# Designing a minibinder against a LytR/AlgR family response regulator

The target is a DNA-binding LytR/AlgR family response regulator from Actinomycetes.

Target sequence: MAGAPPADAEPRRPKVASTGSPGATDPAAEPEAAAAEDETIPVELAGVTRFITRSQVRYAEAQGDYARLHTEAGSHLVRIPLTALQERWASAGFVRIHRSTLVSLAHIREVRTERGRVSVVLKDAELQVSRRQGRELRARLLGAAPPATS

Starting binder sequence: QPREILYEASDPESGFLARAERLPGPGPYAWALWVRDGDREVILLGVSEREADRAVAEFRAYVEAVIRARRAR

Co-folded model of the target and the binder:
């Protein structure tokens, strides 16, 4: 329980007025079809079930029998093996970049290579990419072959 | 969207290559700035076409300064 007792500096932060949840699930786009595709994940916070969406997840890390899902607002443990998330989210642009790490391509800001070592940079993290995954990741991001849409 | 090269430059003598490109859809990125310098490579990815012109202009200025410095050796 190292984290966050929700010692929330903003104590009485109502979850949101109905219009005040900007960007979490309703970005500027009207995502009715996207909402049908954007998976909702139940997470537990302080004994209360909450929901995040798959599009909010920047990357996931294996942690024991759990996966830790990283979002802009913080991280959440879920009792889902990383391999299961990898399979479930493959069509949504999530890629396994390391034995313990699954990353959303949509959240990568940089790809760095030095001496054959590849890493990806997100807003708040730099994640190592295994040698096996690095070549494929780079090719997928740059479109090294004809459009691989199918 | 097909791939489109927005800017490209190199200094073959030093092994420096740079490219800015519009990425094909339907991926999450609209453009990329790519630099290879010997065995190091950095790829910067952008999601917003609105920011592309500024990003490419800054990248171009940086790349041209690097190439100028390398050619002065």
């Amino acid at each position: 329980m190292a984290g966050a007792p929700p010692a929330d500096a903003e104590p009485r932060r109502p979850k949101v007025a109905s219009t005040g949840s900007p960007g979490a699930t309703d970005p500027a786009a009207e995502p009715e079809a996207a909402a049908a595709e954007d998976e909702t994940i139940p997470v537990e916070l302080a004994g209360v079930t909450r929901f995040i969406t798959r599009s909010q997840v920047r990357y996931a890390e294996a942690q024991g029998d759990y996966a830790r899902l990283h979002t802009e607002a913080g991280s959440h443990l879920v009792r889902i093996p990383l391999t299961a998330l990898q399979e479930r989210w493959a069509s949504a642009g999530f890629v396994r970049i390391h034995r313990s790490t699954l990353v959303s391509l949509a959240h990568i800001r940089e790809v760095r290579t030095e001496r054959g070592r590849v890493s990806v940079v997100l807003k708040d993290a730099e994640l190592q990419v295994s040698r096996r995954q690095g070549r494929e990741l780079r090719a997928r991001l740059l479109g090294a072959a004809p459009p691989a849409t199918s | 969207q097909p791939r489109e090269i927005l800017y490209e430059a190199s200094d073959p003598e030093s092994g420096f290559l740079a490219r800015a490109e519009r990425l094909p859809g339907p991926g999450p990125y609209a453009w990329a700035l790519w630099v290879r310098d010997g065995d190091r490579e950095v790829i910067l990815l952008g999601v917003s076409e609105r920011e592309a012109d500024r990003a490419v202009a800054e990248f171009r200025a940086y790349v041209e300064a690097v190439i100028r410095a390398r050619r002065a050796r």

The 73-residue binder lays its fourth strand alongside a target strand, with binder E41, I43 and L45 forming backbone hydrogen bonds to target T113, V111 and R109. Beside this pairing, a target helix presents R138, L141 and L142, while a binder loop reaches target L105 and A106.

All structures and binding effects described here are computed, not observed in experiments. Every substitution is in the binder, and each design is compared with the baseline, the best design up to that point.

## Design 1: G25→P

G25 lies in a binder loop and has no persistent contact with the target. Replacing it with proline is predicted to be tolerated, and the baseline stays. Proline makes no contact either, and the loop apparently accepts its more restricted backbone.

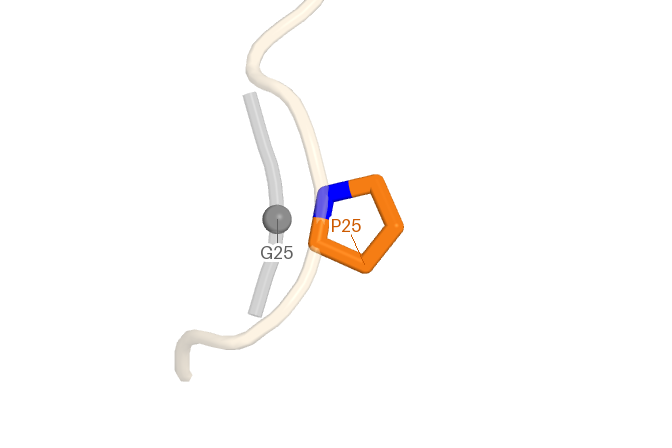
G25→P, with the old binder overlaid on the new pose and no target residue near enough to draw; close-ups show old side chains gray, new ones orange and target residues blue. Only one of the repeated predictions is pictured each time, with dashes for its possible hydrogen bonds; only those that persist from model to model count as bonds in the text.

## Design 2: R3→N

Binder R3, in the N-terminal loop, hydrogen-bonds to the backbone of target L142. With asparagine here, predicted binding is essentially unchanged, so arginine remains. The pose shifts, but N3 bonds to the same backbone, suggesting that a shorter, neutral polar group can do this job.

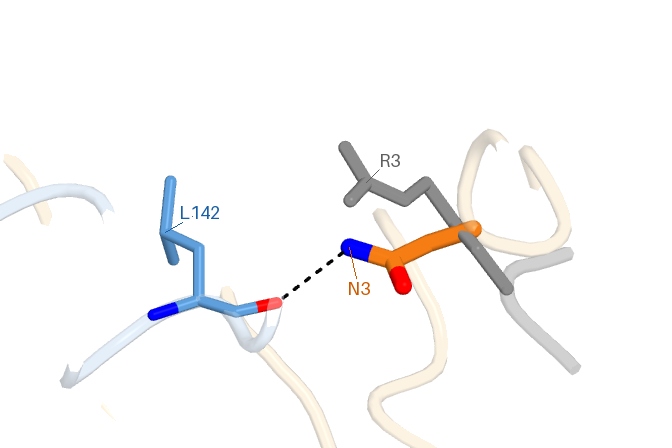
R3→N beside target L142, with the old binder overlaid on the new pose.

## Design 3: E21→Y/R36→Q/Y62→F

Neither E21, on binder strand 2, nor Y62, on its helix, steadily touches the target. R36, on strand 3, sits near the like charge of target R138. The combination is predicted to be advantageous and becomes the baseline.

Y21 now rests against target L142, while Q36 and F62 make no lasting contacts. In the shifted pose, binder R3 also leans on target L142, although binder Y29 loses its hydrogen bond to target I108 and binder I43 its contact with target R138. Added hydrophobic contact and relief of charge repulsion are both plausible causes, but this design cannot separate them.

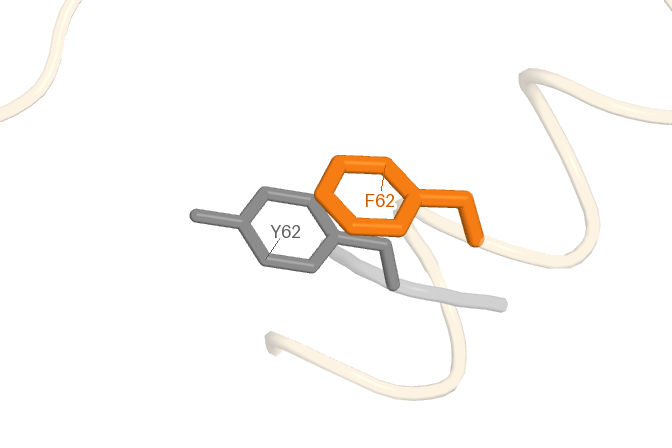
Y62→F, with no target residue near enough to draw.

## Design 4: L23→V

L23, on binder strand 2, only grazes target L141. Valine leaves predicted binding about the same and is not adopted. The shorter side chain loses that marginal contact, which probably contributed little.

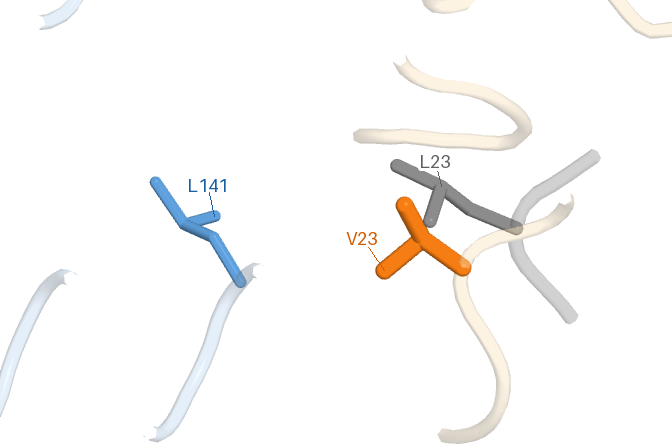
L23→V near target L141.

## Design 5: L45→F

Binder L45, on strand 4, nestles against target I108 and L141 and pairs through its backbone with target R109. Phenylalanine is predicted to be severely damaging and is rejected. No reliable bound arrangement emerges, so its contacts are uncertain. The rigid ring may be too bulky for a space that accommodates leucine.

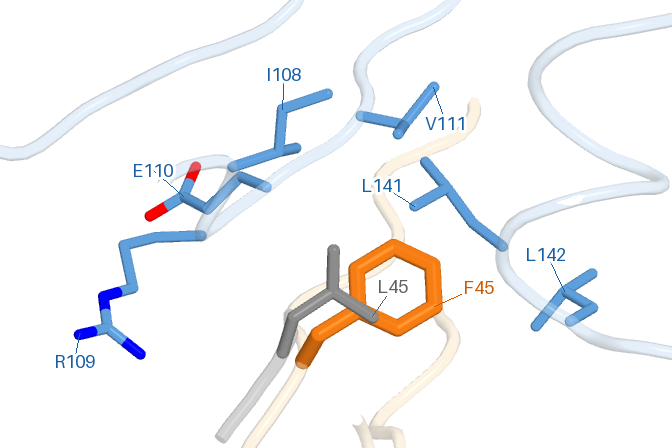
L45→F with target I108, R109, E110, V111, L141 and L142.

## Design 6: R3→I/L17→R/L45→I

In the baseline, binder R3 hydrogen-bonds to the backbone of target R140 and L141 and touches target L142. L17, on binder strand 2, has no steady partner, while L45 contacts target I108, R109 and L141. Predicted binding is greatly reduced, and the design is set aside.

I45 preserves the leucine's contacts, and R17 brushes target P147 and S150. I3 still touches target L142 but loses the hydrogen bonds. As the pose shifts, binder I43 regains contact with target R138, but the salt bridge from binder R40 to target E114 breaks. The lost polar interactions may explain the decline, though no single substitution can be blamed.

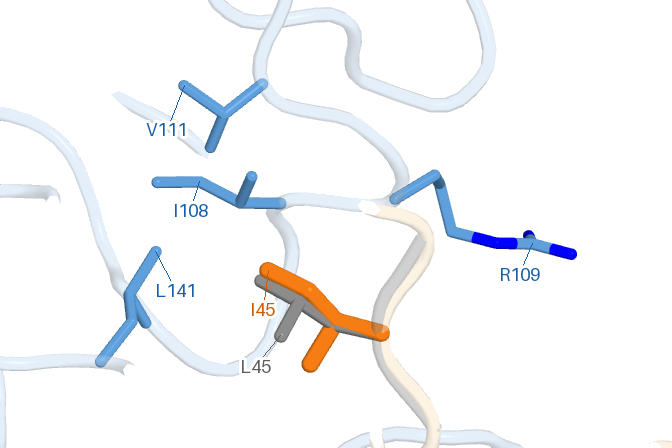
L45→I with target I108, R109, V111 and L141, the old binder overlaid on the new pose.

## Design 7: R3→Y/I43→D/V47→D

Binder R3 engages target R140, L141 and L142. I43, on strand 4, pairs with target V111 and buries its side chain against V111 and L142, while V47, in a loop, skims target A106. Together the substitutions are predicted to be strongly damaging, and none is kept.

The pose moves, Y3 turns to target A145, P146 and P147, and D47 has no steady partner. D43 keeps the backbone pairing and forms a salt bridge with target R138, but gives up the hydrophobic contacts. Binder L45 also loses target I108, despite gains by binder L23 and Y29. Placing a carboxylate against a nonpolar patch is a likely cost, although that change is not tested alone.

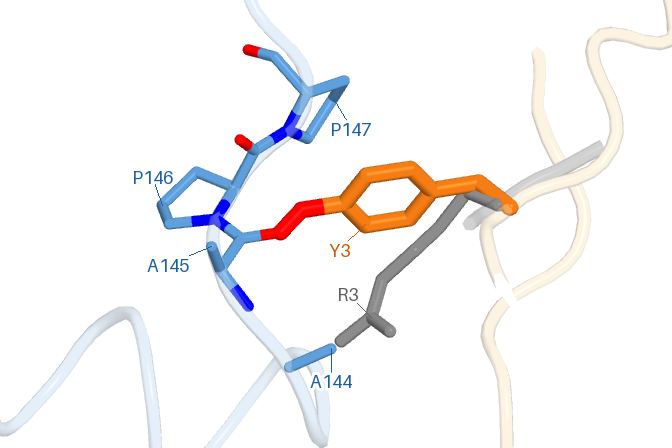
R3→Y with target A144, A145, P146 and P147, the old binder overlaid on the new pose.

## Design 8: E41→K

Binder E41, on strand 4, pairs with the backbone of target T113 and lies against target R138, forming a salt bridge. With lysine, predicted binding is sharply reduced, so glutamate stays. The model finds no dependable way to dock this binder. Reversing the charge presumably turns attraction to target R138 into repulsion.

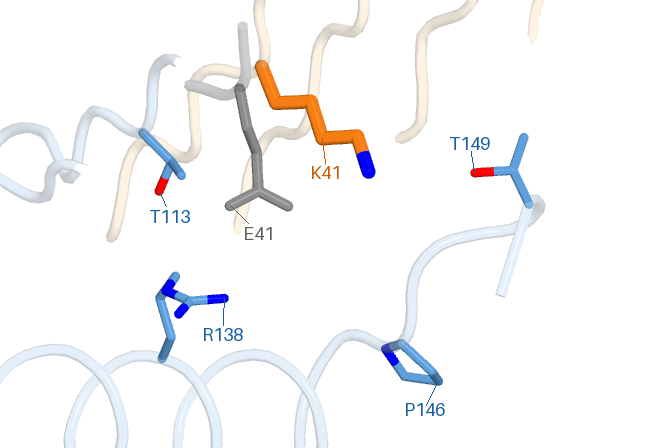
E41→K with target T113, R138, P146 and T149.

## Design 9: A32→L

A32, on binder strand 3, makes only glancing contact with target L142. Leucine is predicted to be advantageous, giving a new baseline. L32 reaches both target L141 and L142, while the pose adjusts and binder Y21 loses its contact with L142. The larger aliphatic side chain probably fills space that alanine leaves open over these leucines.

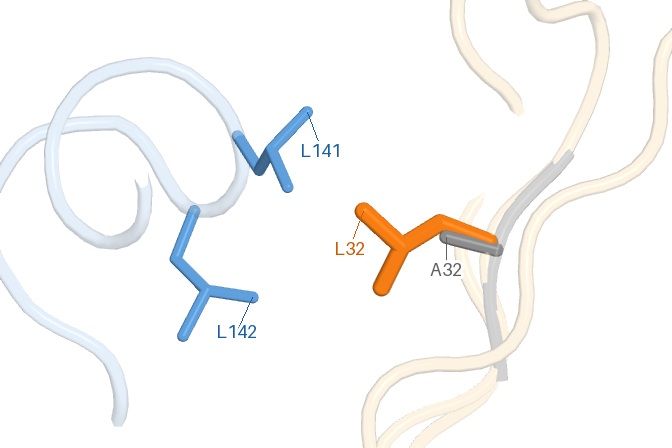
A32→L against target L141 and L142, with the old binder overlaid on the new pose.

## Design 10: Y29→N

Y29, in a binder loop, hydrogen-bonds to the backbone of target L105 and rests on target L105 and L141. Asparagine is predicted to be tolerated but is not carried forward.

N29 only brushes target L105 and A106. In the shifted pose, binder R19 leaves target P147, while binder R3 gains a hydrogen bond to target R140 and binder V47 meets target A106. These gains may offset the missing ring.

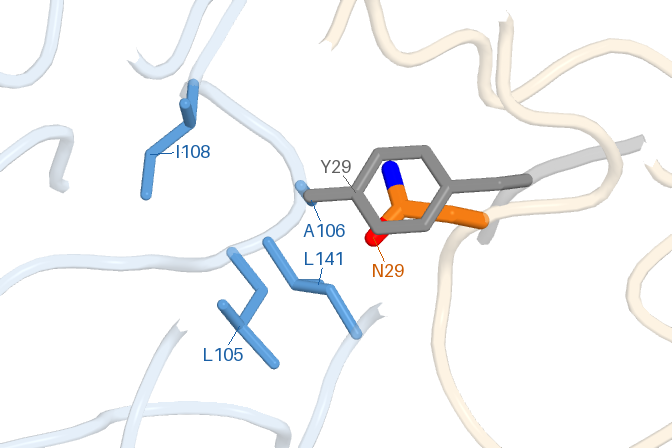
Y29→N with target L105, A106, I108 and L141.

## Design 11: F62→Y

F62, on the binder helix, has no steady target contact in this baseline. Restoring the original tyrosine leaves predicted binding practically unchanged, and phenylalanine is retained.

Y62 lies along target P11, R12, R13 and P14, while binder R19 loses target P147. Extra contacts evidently need not bring a benefit. The result also suggests that Y62→F was not the main source of improvement in design 3.

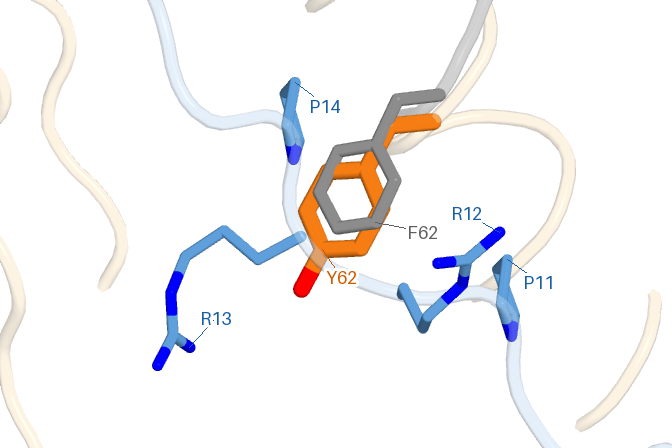
F62→Y beside target P11, R12, R13 and P14.

## Design 12: R3→F

Binder R3 now hydrogen-bonds to the backbone of target L141 and touches target L142. Phenylalanine is predicted to be damaging, and the baseline holds.

F3 keeps the contact with target L142 but cannot supply the side-chain hydrogen bond. The pose shifts, bringing binder V42 onto target R112 and taking binder W34 off target L142. Since asparagine was tolerated and isoleucine and tyrosine appeared only in poorer designs, hydrogen bonding to the end of this target helix seems more useful than hydrophobic bulk.

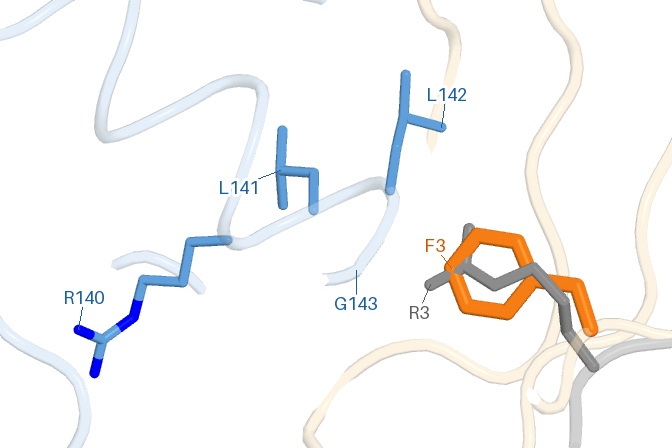
R3→F with target R140, L141, L142 and G143.

## Design 13: A69→E

A69, near the end of the binder helix, has no stable target partner. Glutamate has little effect on predicted binding and is not adopted. It finds no partner either, and its charge probably remains in solvent.

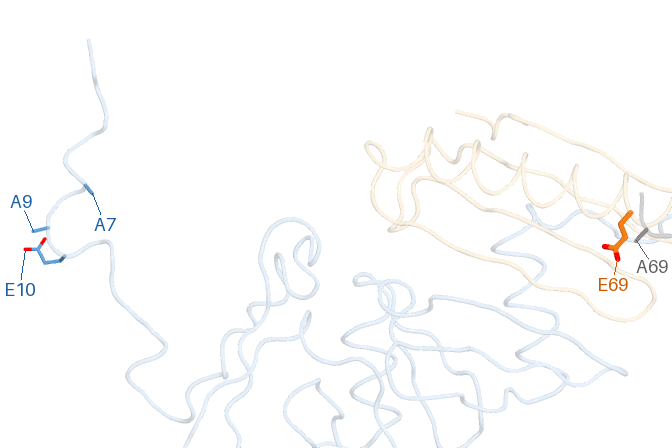
A69→E near target A7, A9 and E10.

## Design 14: V47→D

Binder V47, in the loop after strand 4, makes no lasting target contact at this stage. With aspartate, predicted binding is improved, and this design becomes the baseline.

D47 itself has no steady partner, so direct contacts do not explain the gain. The pose shifts, however, and the target's N-terminal loop gains contacts: binder F16 meets target A9, and binder V35 and V42 meet target P11. The effect may therefore be indirect. The same substitution appeared in design 7, where its companions, or the different baseline, may have hidden its value.

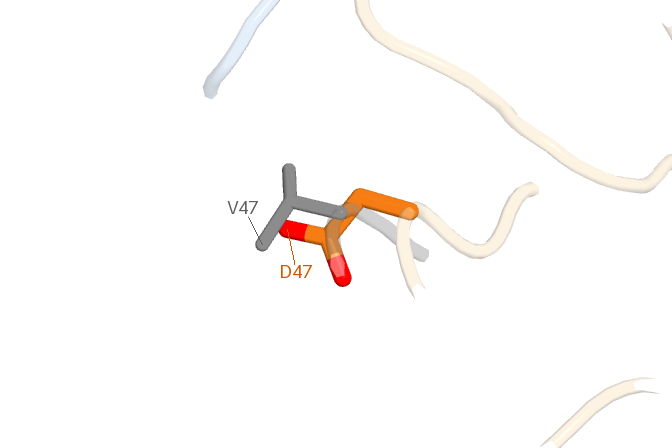
V47→D, with no target residue near enough to draw.

## Design 15: L32→T

Binder L32 covers target L141 and L142. Threonine is predicted to be highly damaging, so leucine is kept.

T32 holds neither target leucine. The pose changes, the hydrogen bond from binder R3 moves from target L141 to L142, and binder F16 and V35 lose the target's N-terminal loop. Alanine and threonine both fare worse than leucine, suggesting that this position needs a nonpolar side chain with sufficient reach.

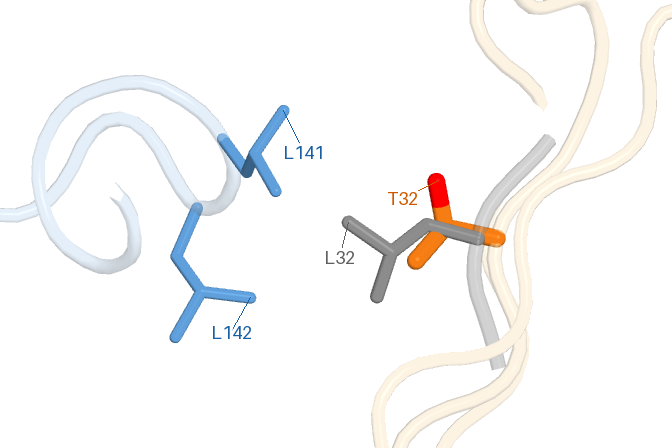
L32→T with target L141 and L142.

## Design 16: P12→H

P12 occupies a binder loop without steady target contact. Histidine is predicted to be tolerated, leaving the baseline in place. It forms no persistent interaction either, consistent with a position outside the working interface.

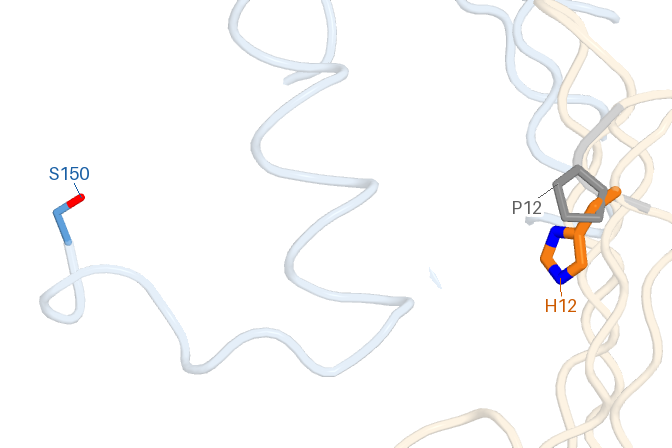
P12→H near target S150.

## Design 17: F59→S

F59, on the binder helix, presses against target P11. On substitution with serine, predicted binding is heavily reduced, and the design is discarded.

S59 loses the contact and the pose shifts. Binder F16 and V35 release target A9 and P11, and the salt bridge from binder R40 to target E114 disappears. Aromatic rings stack well against proline, so F59 may anchor the target loop; it may also support the binder's own fold.

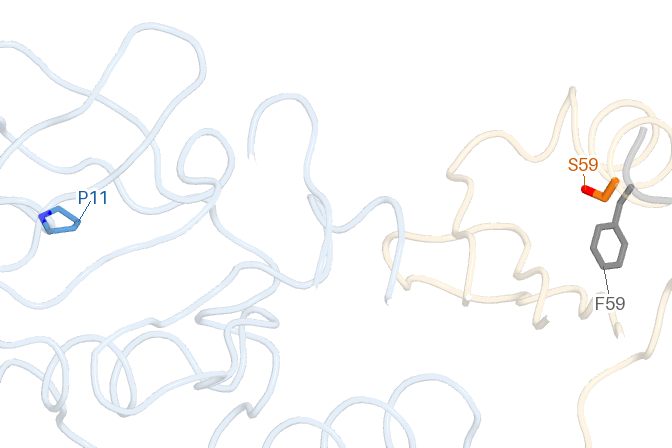
F59→S with target P11.

## Design 18: E51→Q

E51, early in the binder helix, lies against target V16. Glutamine is predicted to be damaging and is not retained.

Q51 loses that contact, and binder F16, V35 and V42 separate from target A9 and P11. In the altered pose, binder R3 bonds to target L142 and binder W34 reaches target P147, apparently without compensating. The negative charge may help attract the basic stretch from target R12 to K15, but no salt bridge from binder E51 supports this.

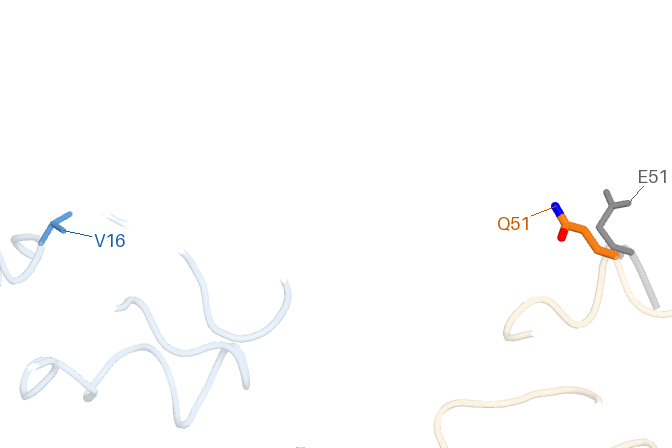
E51→Q with target V16.

## Design 19: A69→T

In the present baseline, binder A69 touches target P5. Predicted binding is about unchanged with threonine, and alanine stays. T69 lacks a steady contact, so the touch on target P5 is probably dispensable, in keeping with the earlier tolerance of glutamate.

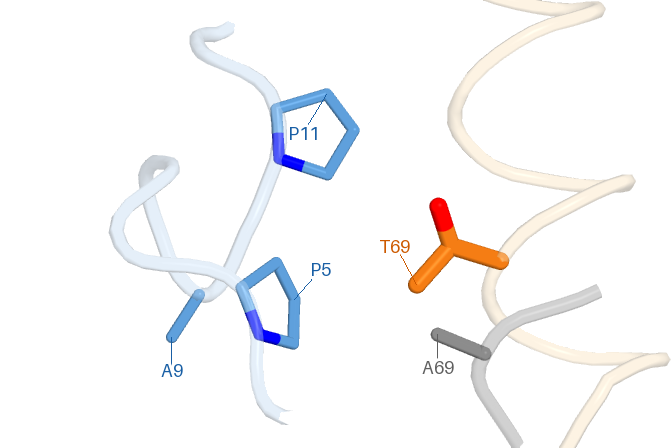
A69→T with target P5, A9 and P11.

## The resulting binder

The best design overall is design 14, carrying E21→Y/A32→L/R36→Q/V47→D/Y62→F. Its predicted binding is greatly improved over the start, and its interface is modelled with confidence.

Final binder sequence: QPREILYEASDPESGFLARAYRLPGPGPYAWLLWVQDGDREVILLGDSEREADRAVAEFRAFVEAVIRARRAR

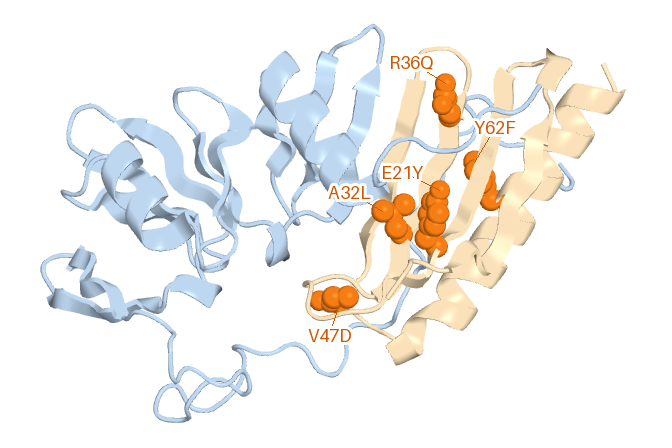
The final complex, with the target pale blue, the binder pale orange and side chains that differ from the start as orange spheres.

## What this target wants from a binder

The predictions favor a binder strand paired with target R109, V111 and T113, flanked by well-fitted aliphatic side chains. Binder L32, I43 and L45 cover the patch formed by target I108, V111, L141 and L142. Position 32 needs the reach of leucine, whereas position 45 appears to have no room for phenylalanine. Keeping position 43 nonpolar seems prudent, although the evidence comes from a combined design.

Around this patch, the predictions favor an acidic residue at binder position 41, facing target R138, and a hydrogen-bond donor at position 3, facing the backbone around target L141 and L142. They also favor holding the target's N-terminal loop, with binder F59 on target P11 and binder E51 beside target V16, perhaps helped indirectly by binder D47.

The changes to avoid are a positive charge opposite target R138, small polar residues at binder positions 32 and 59, a purely hydrophobic side chain at position 3, and loss of the charge at position 51. Binder positions 12, 23, 25, 29, 62 and 69 are predicted to tolerate the individual substitutions tested.